# A helical minibinder against the AP complex sigma subunit

A surface that mixes hydrophobic and charged side chains poses a double problem: a binder must cover the oily groups without leaving the neighbouring charges short of water or partners. This site on the arthropod AP complex subunit sigma was such a surface, with leucine, isoleucine and phenylalanine lying among acidic and basic residues.

Target sequence: MMQFMLLFSRQGKLRLQKWYVAHPDKLKKKITRELITTILARKPKMSSFLEWKDVKVVYKRYASLYFCCAIEQNDNELLTLEIIHRYVELLDKYFGSVCELDIIFNYEKAYFILDELLVGGEIQETSKKNVLKAIAAQDLLQEVSYGDVPIEL

Starting minibinder, 88 residues: GLPSEINVELTPEEEEMLKRILEAAAAGDREALRRALAAVIRAGGETKYRVMLALKQIIERDIRDVFGIELTPEHYELILDVLYEVNQ

In silico complex, binder last:
């Protein structure tokens, strides 16, 4: 199963983190710092796959953001790369050309979209259409509760 | 006023909020920047949306002069770092 996902900037600044395994906060910070440093030291032409400690790491850069997943040795790294791609497509659809500021500012929506793709570290076989439908439903609920002004008939 | 490259219309109050963010960043004043960003978050609603959209366009389009304030990539990074801290 997926152990965690990190989003971080080209400058190595963490922007979003999702952990599916329990660790003390101090250990999460150490893992995060070391992994970000390792990925950013790699040349741009290197593969999206990295053996790191006892996990496989799948990462990809989109614009100013790196997307990074840690998975178990028996997990499918090509499927993991597809999940990263799908997450980026959904973020782009929702935000319109997603960037660091969108993730920082709208972190709750970024987490919601991620949680539609992954439950408990298990990759969901939810289609892009189903995820977009869930996002639209959440947005409608927020819009209905957005104003306290009654809707005129 | 705002550069023509920015495709959002701000009220005078919203322009002042954006100006405070940019001034604090250009001065390297993290506490002032924290306060300026927190004020936008507390305002909420359309004010929060419009100010943050203007900020997004400034950073994405690398607009180096806003309200007579000179900006650098280091100033953009400081804004993003402090926003991350405040909005957690």
């Amino acid at each position: 199963m997926m152990q965690f996902m990190l989003l971080f900037s080209r400058q190595g600044k963490l922007r979003l983190q999702k952990w599916y395994v329990a660790h003390p906060d101090k250990l999460k910070k150490k893992i995060t710092r070391e992994l970000i440093t390792t990925i950013l030291a790699r040349k741009p032409k290197m593969s999206s796959f990295l053996e790191w400690k006892d996990v496989k790491v799948v990462y990809k850069r989109y614009a100013s953001l790196y997307f990074c997943c840690a998975i178990e040795q028996n997990d499918n790294e090509l499927l993991t790369l597809e999940i990263i791609h799908r997450y980026v497509e959904l973020l782009d659809k929702y935000f319109g050309s997603v960037c660091e500021l969108d993730i920082i500012f709208n972190y709750e929506k970024a987490y919601f979209i991620l949680d539609e793709l992954l439950v408990g570290g298990e990759i969901q076989e939810t289609s892009k259409k189903n995820v977009l439908k869930a996002i639209a439903a959440q947005d409608l609920l927020q819009e209905v509760s957005y104003g306290d002004v009654p809707i005129e008939l | 006023g705002l550069p023509s490259e920015i495709n959002v219309e701000l009220t005078p109050e919203e322009e002042e909020m954006l100006k405070r963010i940019l001034e604090a960043a250009a001065a390297g004043d993290r506490e002032a920047l924290r306060r300026a960003l927190a004020a936008v978050i507390r305002a909420g609603g359309e004010t929060k949306y419009r100010v943050m959209l203007a900020l997004k366009q400034i950073i994405e389009r690398d607009i180096r002069d806003v309200f007579g304030i000179e900006l650098t990539p280091e100033h953009y990074e400081l804004i993003l770092d402090v926003l991350y801290e405040v909005n957690q």

The binder met the site with its third and fourth helices. All structures and outcomes described here were computed by a structure prediction model, and binding was never measured.

## L80D

Leu80, on binder helix 4, lay against the target's Glu100, Leu101 and Ile104. With aspartate in its place, the design was far less likely to bind, by the model, and no reliable complex emerged. A carboxylate probably suited neither the two hydrophobic neighbours nor the acidic one.

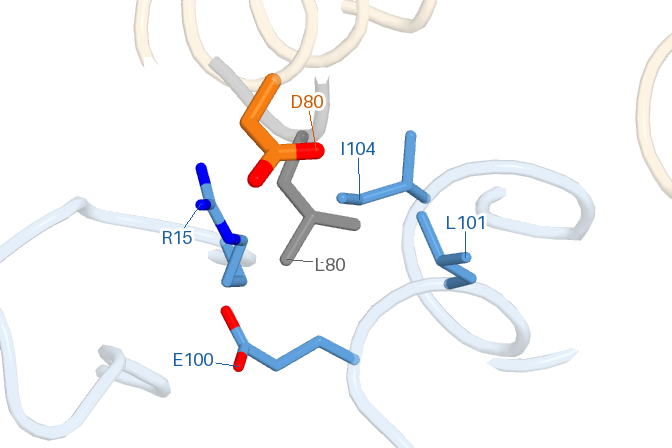
The L80D swap, with the old side chain in gray, the new one in orange, and target residues Arg15, Glu100, Leu101 and Ile104 in blue. Throughout, dashed lines are the polar contacts of just the one model drawn; some don't hold up in repeat predictions, and the text doesn't count them.

## K56W

On helix 3, Lys56 formed a salt bridge with the target's Asp102, hydrogen-bonded to the backbone of Gly96, and touched Cys99 and Leu101. Tryptophan here made predicted binding far less likely. The binder could not be placed with confidence, plausibly because a rigid, neutral ring could not replace a charged amine on a flexible arm.

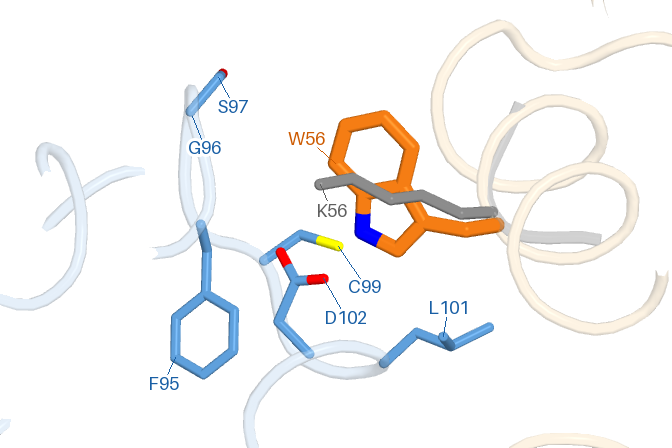
K56W, laid onto the earlier design's pose, near target residues Gly96, Cys99, Leu101 and Asp102.

## Y84L

Tyr84 of helix 4, which rested on the target's Leu14, Arg15 and Ile104, was swapped for leucine. The modelled likelihood of binding fell sharply, and the pose became uncertain. Leucine may have lacked the reach and flat face needed to span these residues.

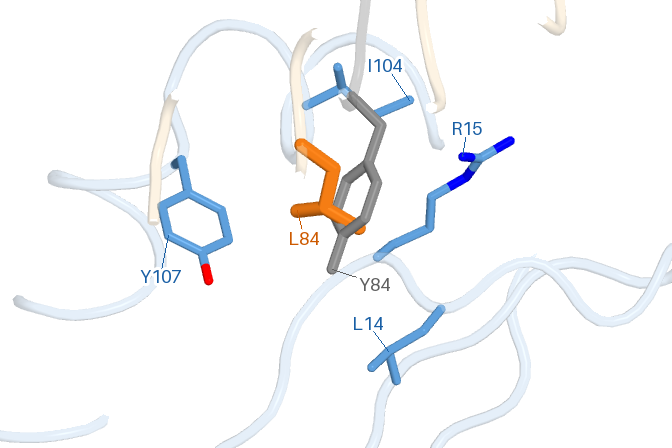
Y84L beside target residues Leu14, Arg15, Ile104 and Tyr107.

## L80Y

Tyrosine replaced the binder's Leu80 against target residues Glu100, Leu101 and Ile104. By the model, this design was about as likely to bind as the start, which remained the best design so far. The ring kept all three contacts, while binder Ala-free helix 4 added two more, from Leu83 to target Phe105 and from Asn87 to the backbone of target Tyr107. The position apparently tolerated extra bulk better than a negative charge.

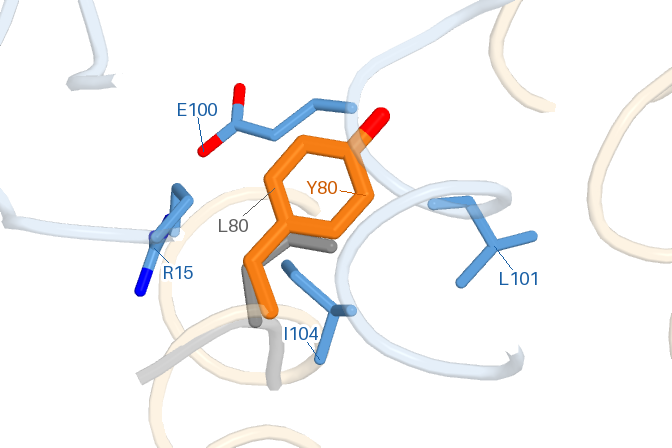
L80Y among target residues Arg15, Glu100, Leu101 and Ile104.

## E46P and L83A

Glu46 on helix 3, which had no lasting target contact, became proline, and Leu83 on helix 4, which touched the target's Ile104, became alanine. The model found the pair more likely to bind, and both swaps were carried forward.

Pro46 stayed off the target, and Ala83 only grazed its Ile104 and Phe105. Binder Lys48 gained a hydrogen bond to the Phe105 backbone, and binder Met52 reached target Leu101. Meanwhile, the binder's Glu60 lost its packing against target Cys99, and its Asn87 lost two hydrogen bonds to the target backbone. This exchange did not clearly explain the gain, and neither swap could be credited alone.

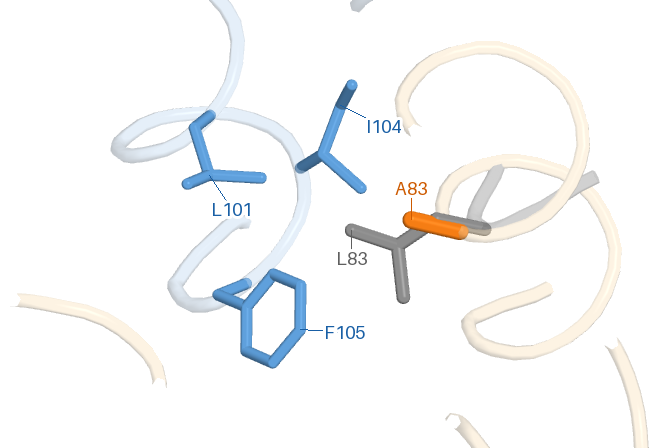
L83A near target residues Leu101, Ile104 and Phe105.

## D81K

Asp81 of helix 4 formed salt bridges with the target's Lys13 and Arg15. Lysine at this position left the binder far less likely to bind, by the model, than the best design so far. No dependable pose was found, presumably because two attractions had turned into repulsions.

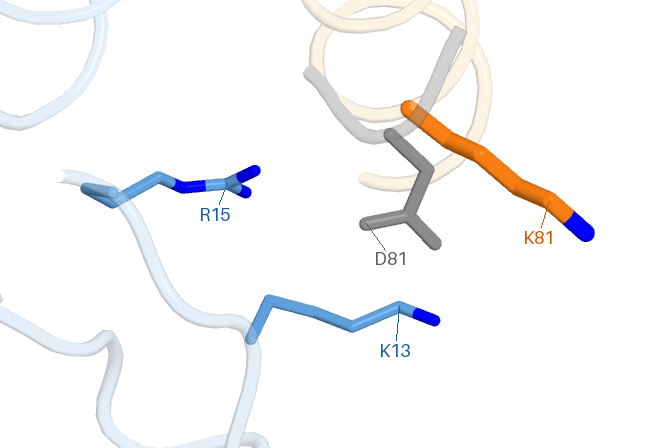
D81K with target residues Lys13 and Arg15.

## V40I and K48Y

Val40 on helix 2 brushed the target's Phe105, while Lys48 on helix 3 lay against that residue and hydrogen-bonded to its backbone. Swapping them for isoleucine and tyrosine, respectively, made binding much less likely in the prediction. Yet both new side chains contacted Phe105, and Tyr48 kept the hydrogen bond and reached target Tyr146. The contacts did not account for the loss.

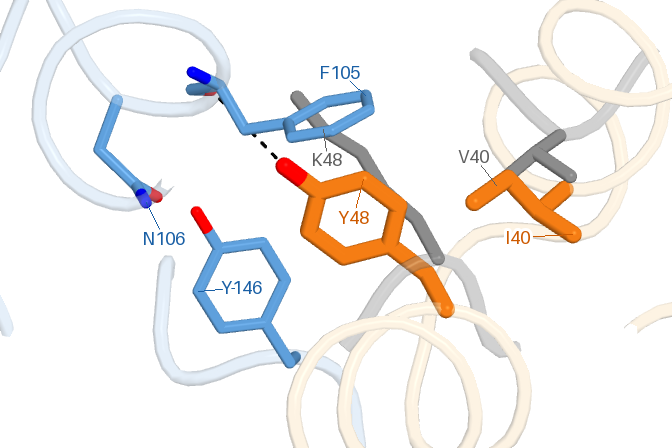
K48Y and V40I around target residues Phe105, Asn106 and Tyr146.

## Y84M

Methionine took the place of binder Tyr84 over the target's Leu14, Arg15 and Ile104. The model judged this design far less likely to bind. Met84 held Arg15 and Ile104 but missed Leu14, and binder Asp81 lost its salt bridge to Arg15, although the binder's Glu60 and Asn87 recovered contacts. The tyrosine ring may have both covered the patch and steadied the arginine.

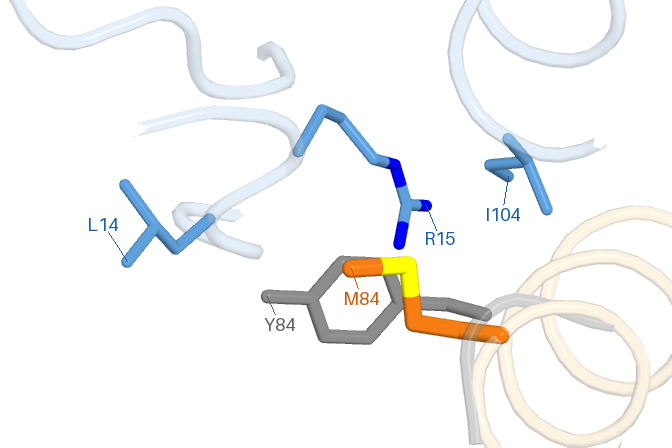
Y84M against target residues Leu14, Arg15 and Ile104.

## L80Y and N87F

On helix 4, tyrosine replaced Leu80, next to the target's Glu100, Leu101 and Ile104, and phenylalanine replaced Asn87, next to its Tyr107. Together they greatly lowered the computed chance of binding. Tyr80 kept the leucine's partners, and Phe87 touched target Phe105 as well as Tyr107, so the contacts offered no clear cause. Suspicion fell on N87F, though L80Y had been neutral only before E46P and L83A were added.

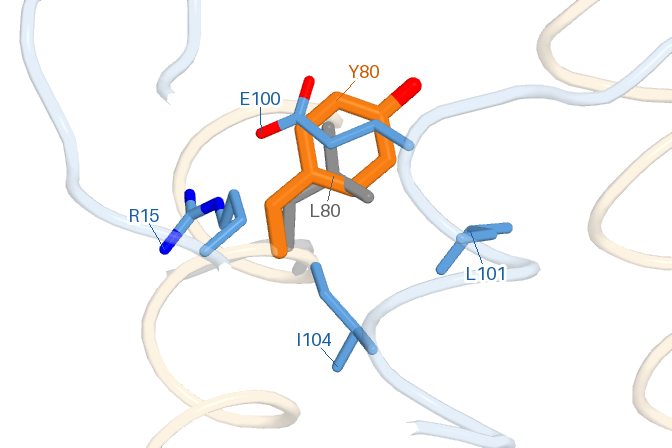
The L80Y swap of this pair, with target residues Arg15, Glu100, Leu101 and Ile104.

## E60L

Glu60 of helix 3 skimmed the target's Ser97 and Cys99. With leucine there, the design was more likely to bind, by the model, and became the best design so far. Leu60 settled against Cys99. Removing the negative charge may also have helped, since the glutamate had lain near target Asp102 in the starting design.

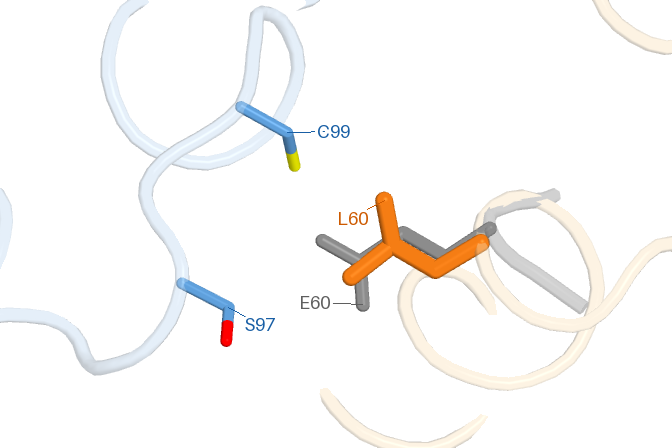
E60L next to target residues Ser97 and Cys99.

## M52Y

Met52, also on helix 3, contacted the target's Leu101 and Phe105. A swap to tyrosine raised the predicted likelihood of binding and was kept. Tyr52 preserved both contacts and extended to target Asp102 and Asn106, hydrogen-bonding to each. Its chemistry seemed to match the surface, offering a ring to the hydrophobic residues and a hydroxyl to the polar ones.

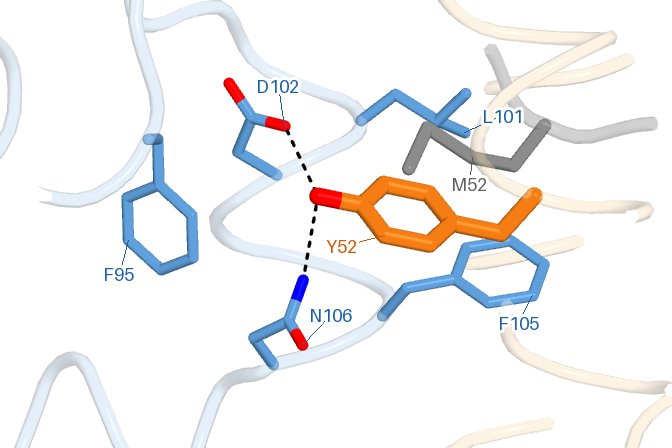
M52Y among target residues Leu101, Asp102, Phe105 and Asn106.

## Y52W and L60R

Tryptophan replaced binder Tyr52, which spanned the target's Leu101, Asp102, Phe105 and Asn106, and arginine replaced binder Leu60, by now only lightly touching target Ser97 and Cys99. The result was less likely to bind, by the model.

Trp52 added target Phe95 and kept the hydrogen bond to Asp102, but lost the one to Asn106. Arg60 lay along Ser97 and Cys99, and the binder's Lys48 and Asn87 gained contacts. The missing hydrogen bond may have mattered, but the two swaps were not separated.

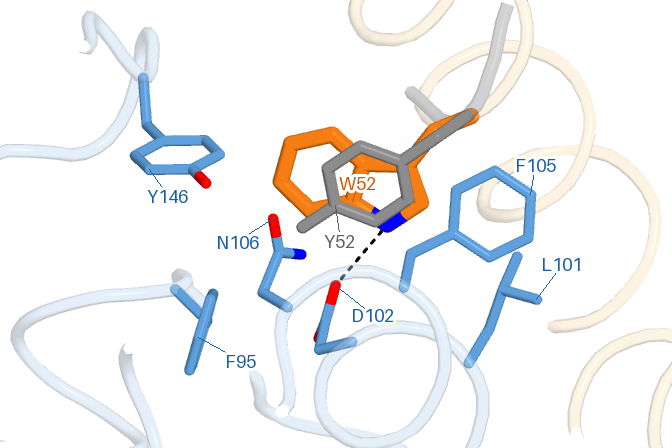
Y52W with target residues Phe95, Leu101, Asp102, Phe105 and Asn106.

## A43V

Ala43 on helix 2 made no persistent contact with the target. Valine left the modelled likelihood of binding essentially unchanged and was not retained. It too stayed clear of the interface, which probably explained the indifference.

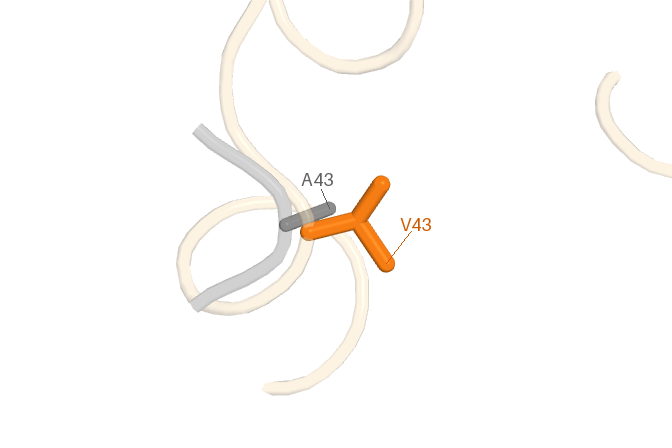
A43V, with no target residue close enough to be drawn.

## Y84T

The binder's Tyr84, still covering target Leu14, Arg15 and Ile104, was swapped for threonine. The model rated this design less likely to bind. Thr84 hydrogen-bonded to Arg15, and binder Asn87 to the Ile104 backbone, but the ring's packing was gone. Polar contacts apparently could not make up for a broad aromatic surface.

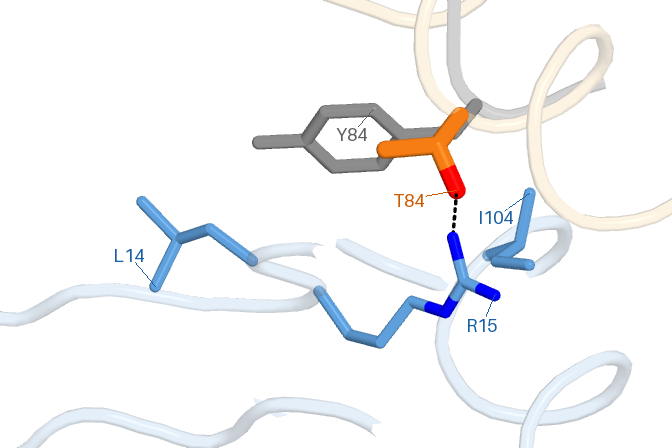
Y84T beside target residues Leu14, Arg15 and Ile104.

## I41W and Y52S

Ile41 on helix 2, without a regular target partner, became tryptophan, while binder Tyr52, set against the target's Leu101, Asp102, Phe105 and Asn106, became serine. Binding was predicted to be far less likely.

The pose shifted, and each new side chain touched only Phe105. Amid other rearrangements, binder Lys56 lost its hydrogen bonds to the backbone of target Phe95 and Gly96. Serine was probably too short to do the tyrosine's work, though the bulky tryptophan could also have displaced the binder.

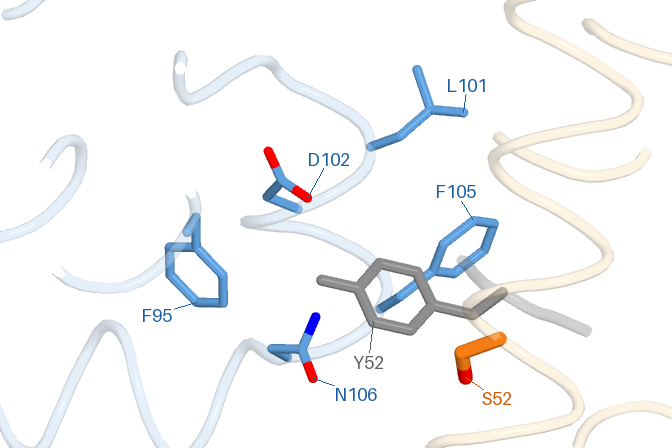
Y52S near target residues Phe95, Leu101, Asp102, Phe105 and Asn106.

## E46P, M52Y, E60L and L83A together

The best design overall carried these four swaps. By the model, it was far more likely to bind than the start, and its interface was predicted with confidence.

Final sequence: GLPSEINVELTPEEEEMLKRILEAAAAGDREALRRALAAVIRAGGPTKYRVYLALKQIILRDIRDVFGIELTPEHYELILDVAYEVNQ

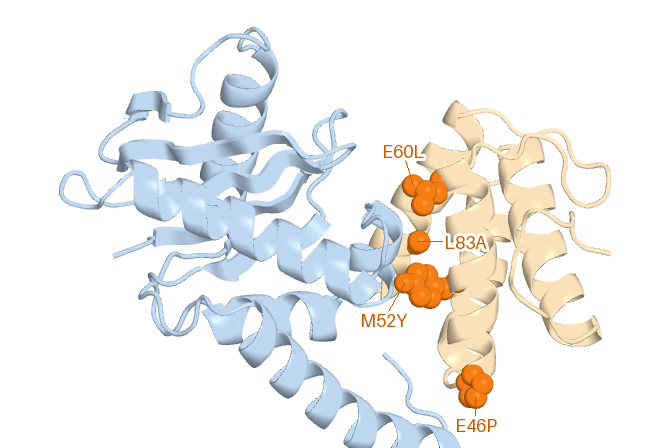
The whole final complex, with the target in pale blue, the binder in pale orange, and the side chains that differ from the start as orange spheres.

On binder helix 3, the predictions favored tyrosine at 52, covering the target's Leu101 and Phe105 while hydrogen-bonding to its Asp102 and Asn106. They also favored lysine at 56, paired with Asp102 and the nearby target backbone, and leucine over glutamate at 60. On helix 4, they favored a sizeable uncharged residue at 80 against target Leu101 and Ile104, aspartate at 81 facing target Lys13 and Arg15, and tyrosine at 84 across target Leu14, Arg15 and Ile104.

The swaps to avoid, by the model, were an acid at 80, a base at 81, tryptophan at 56 and non-aromatic replacements at 84. Paired swaps that crowded more bulk around the target's Phe105 also fared poorly, even when they added contacts. The predictions favored a binder that matched this surface group by group, with nonpolar side chains over its hydrophobic patch and opposite charges or hydrogen-bond partners alongside.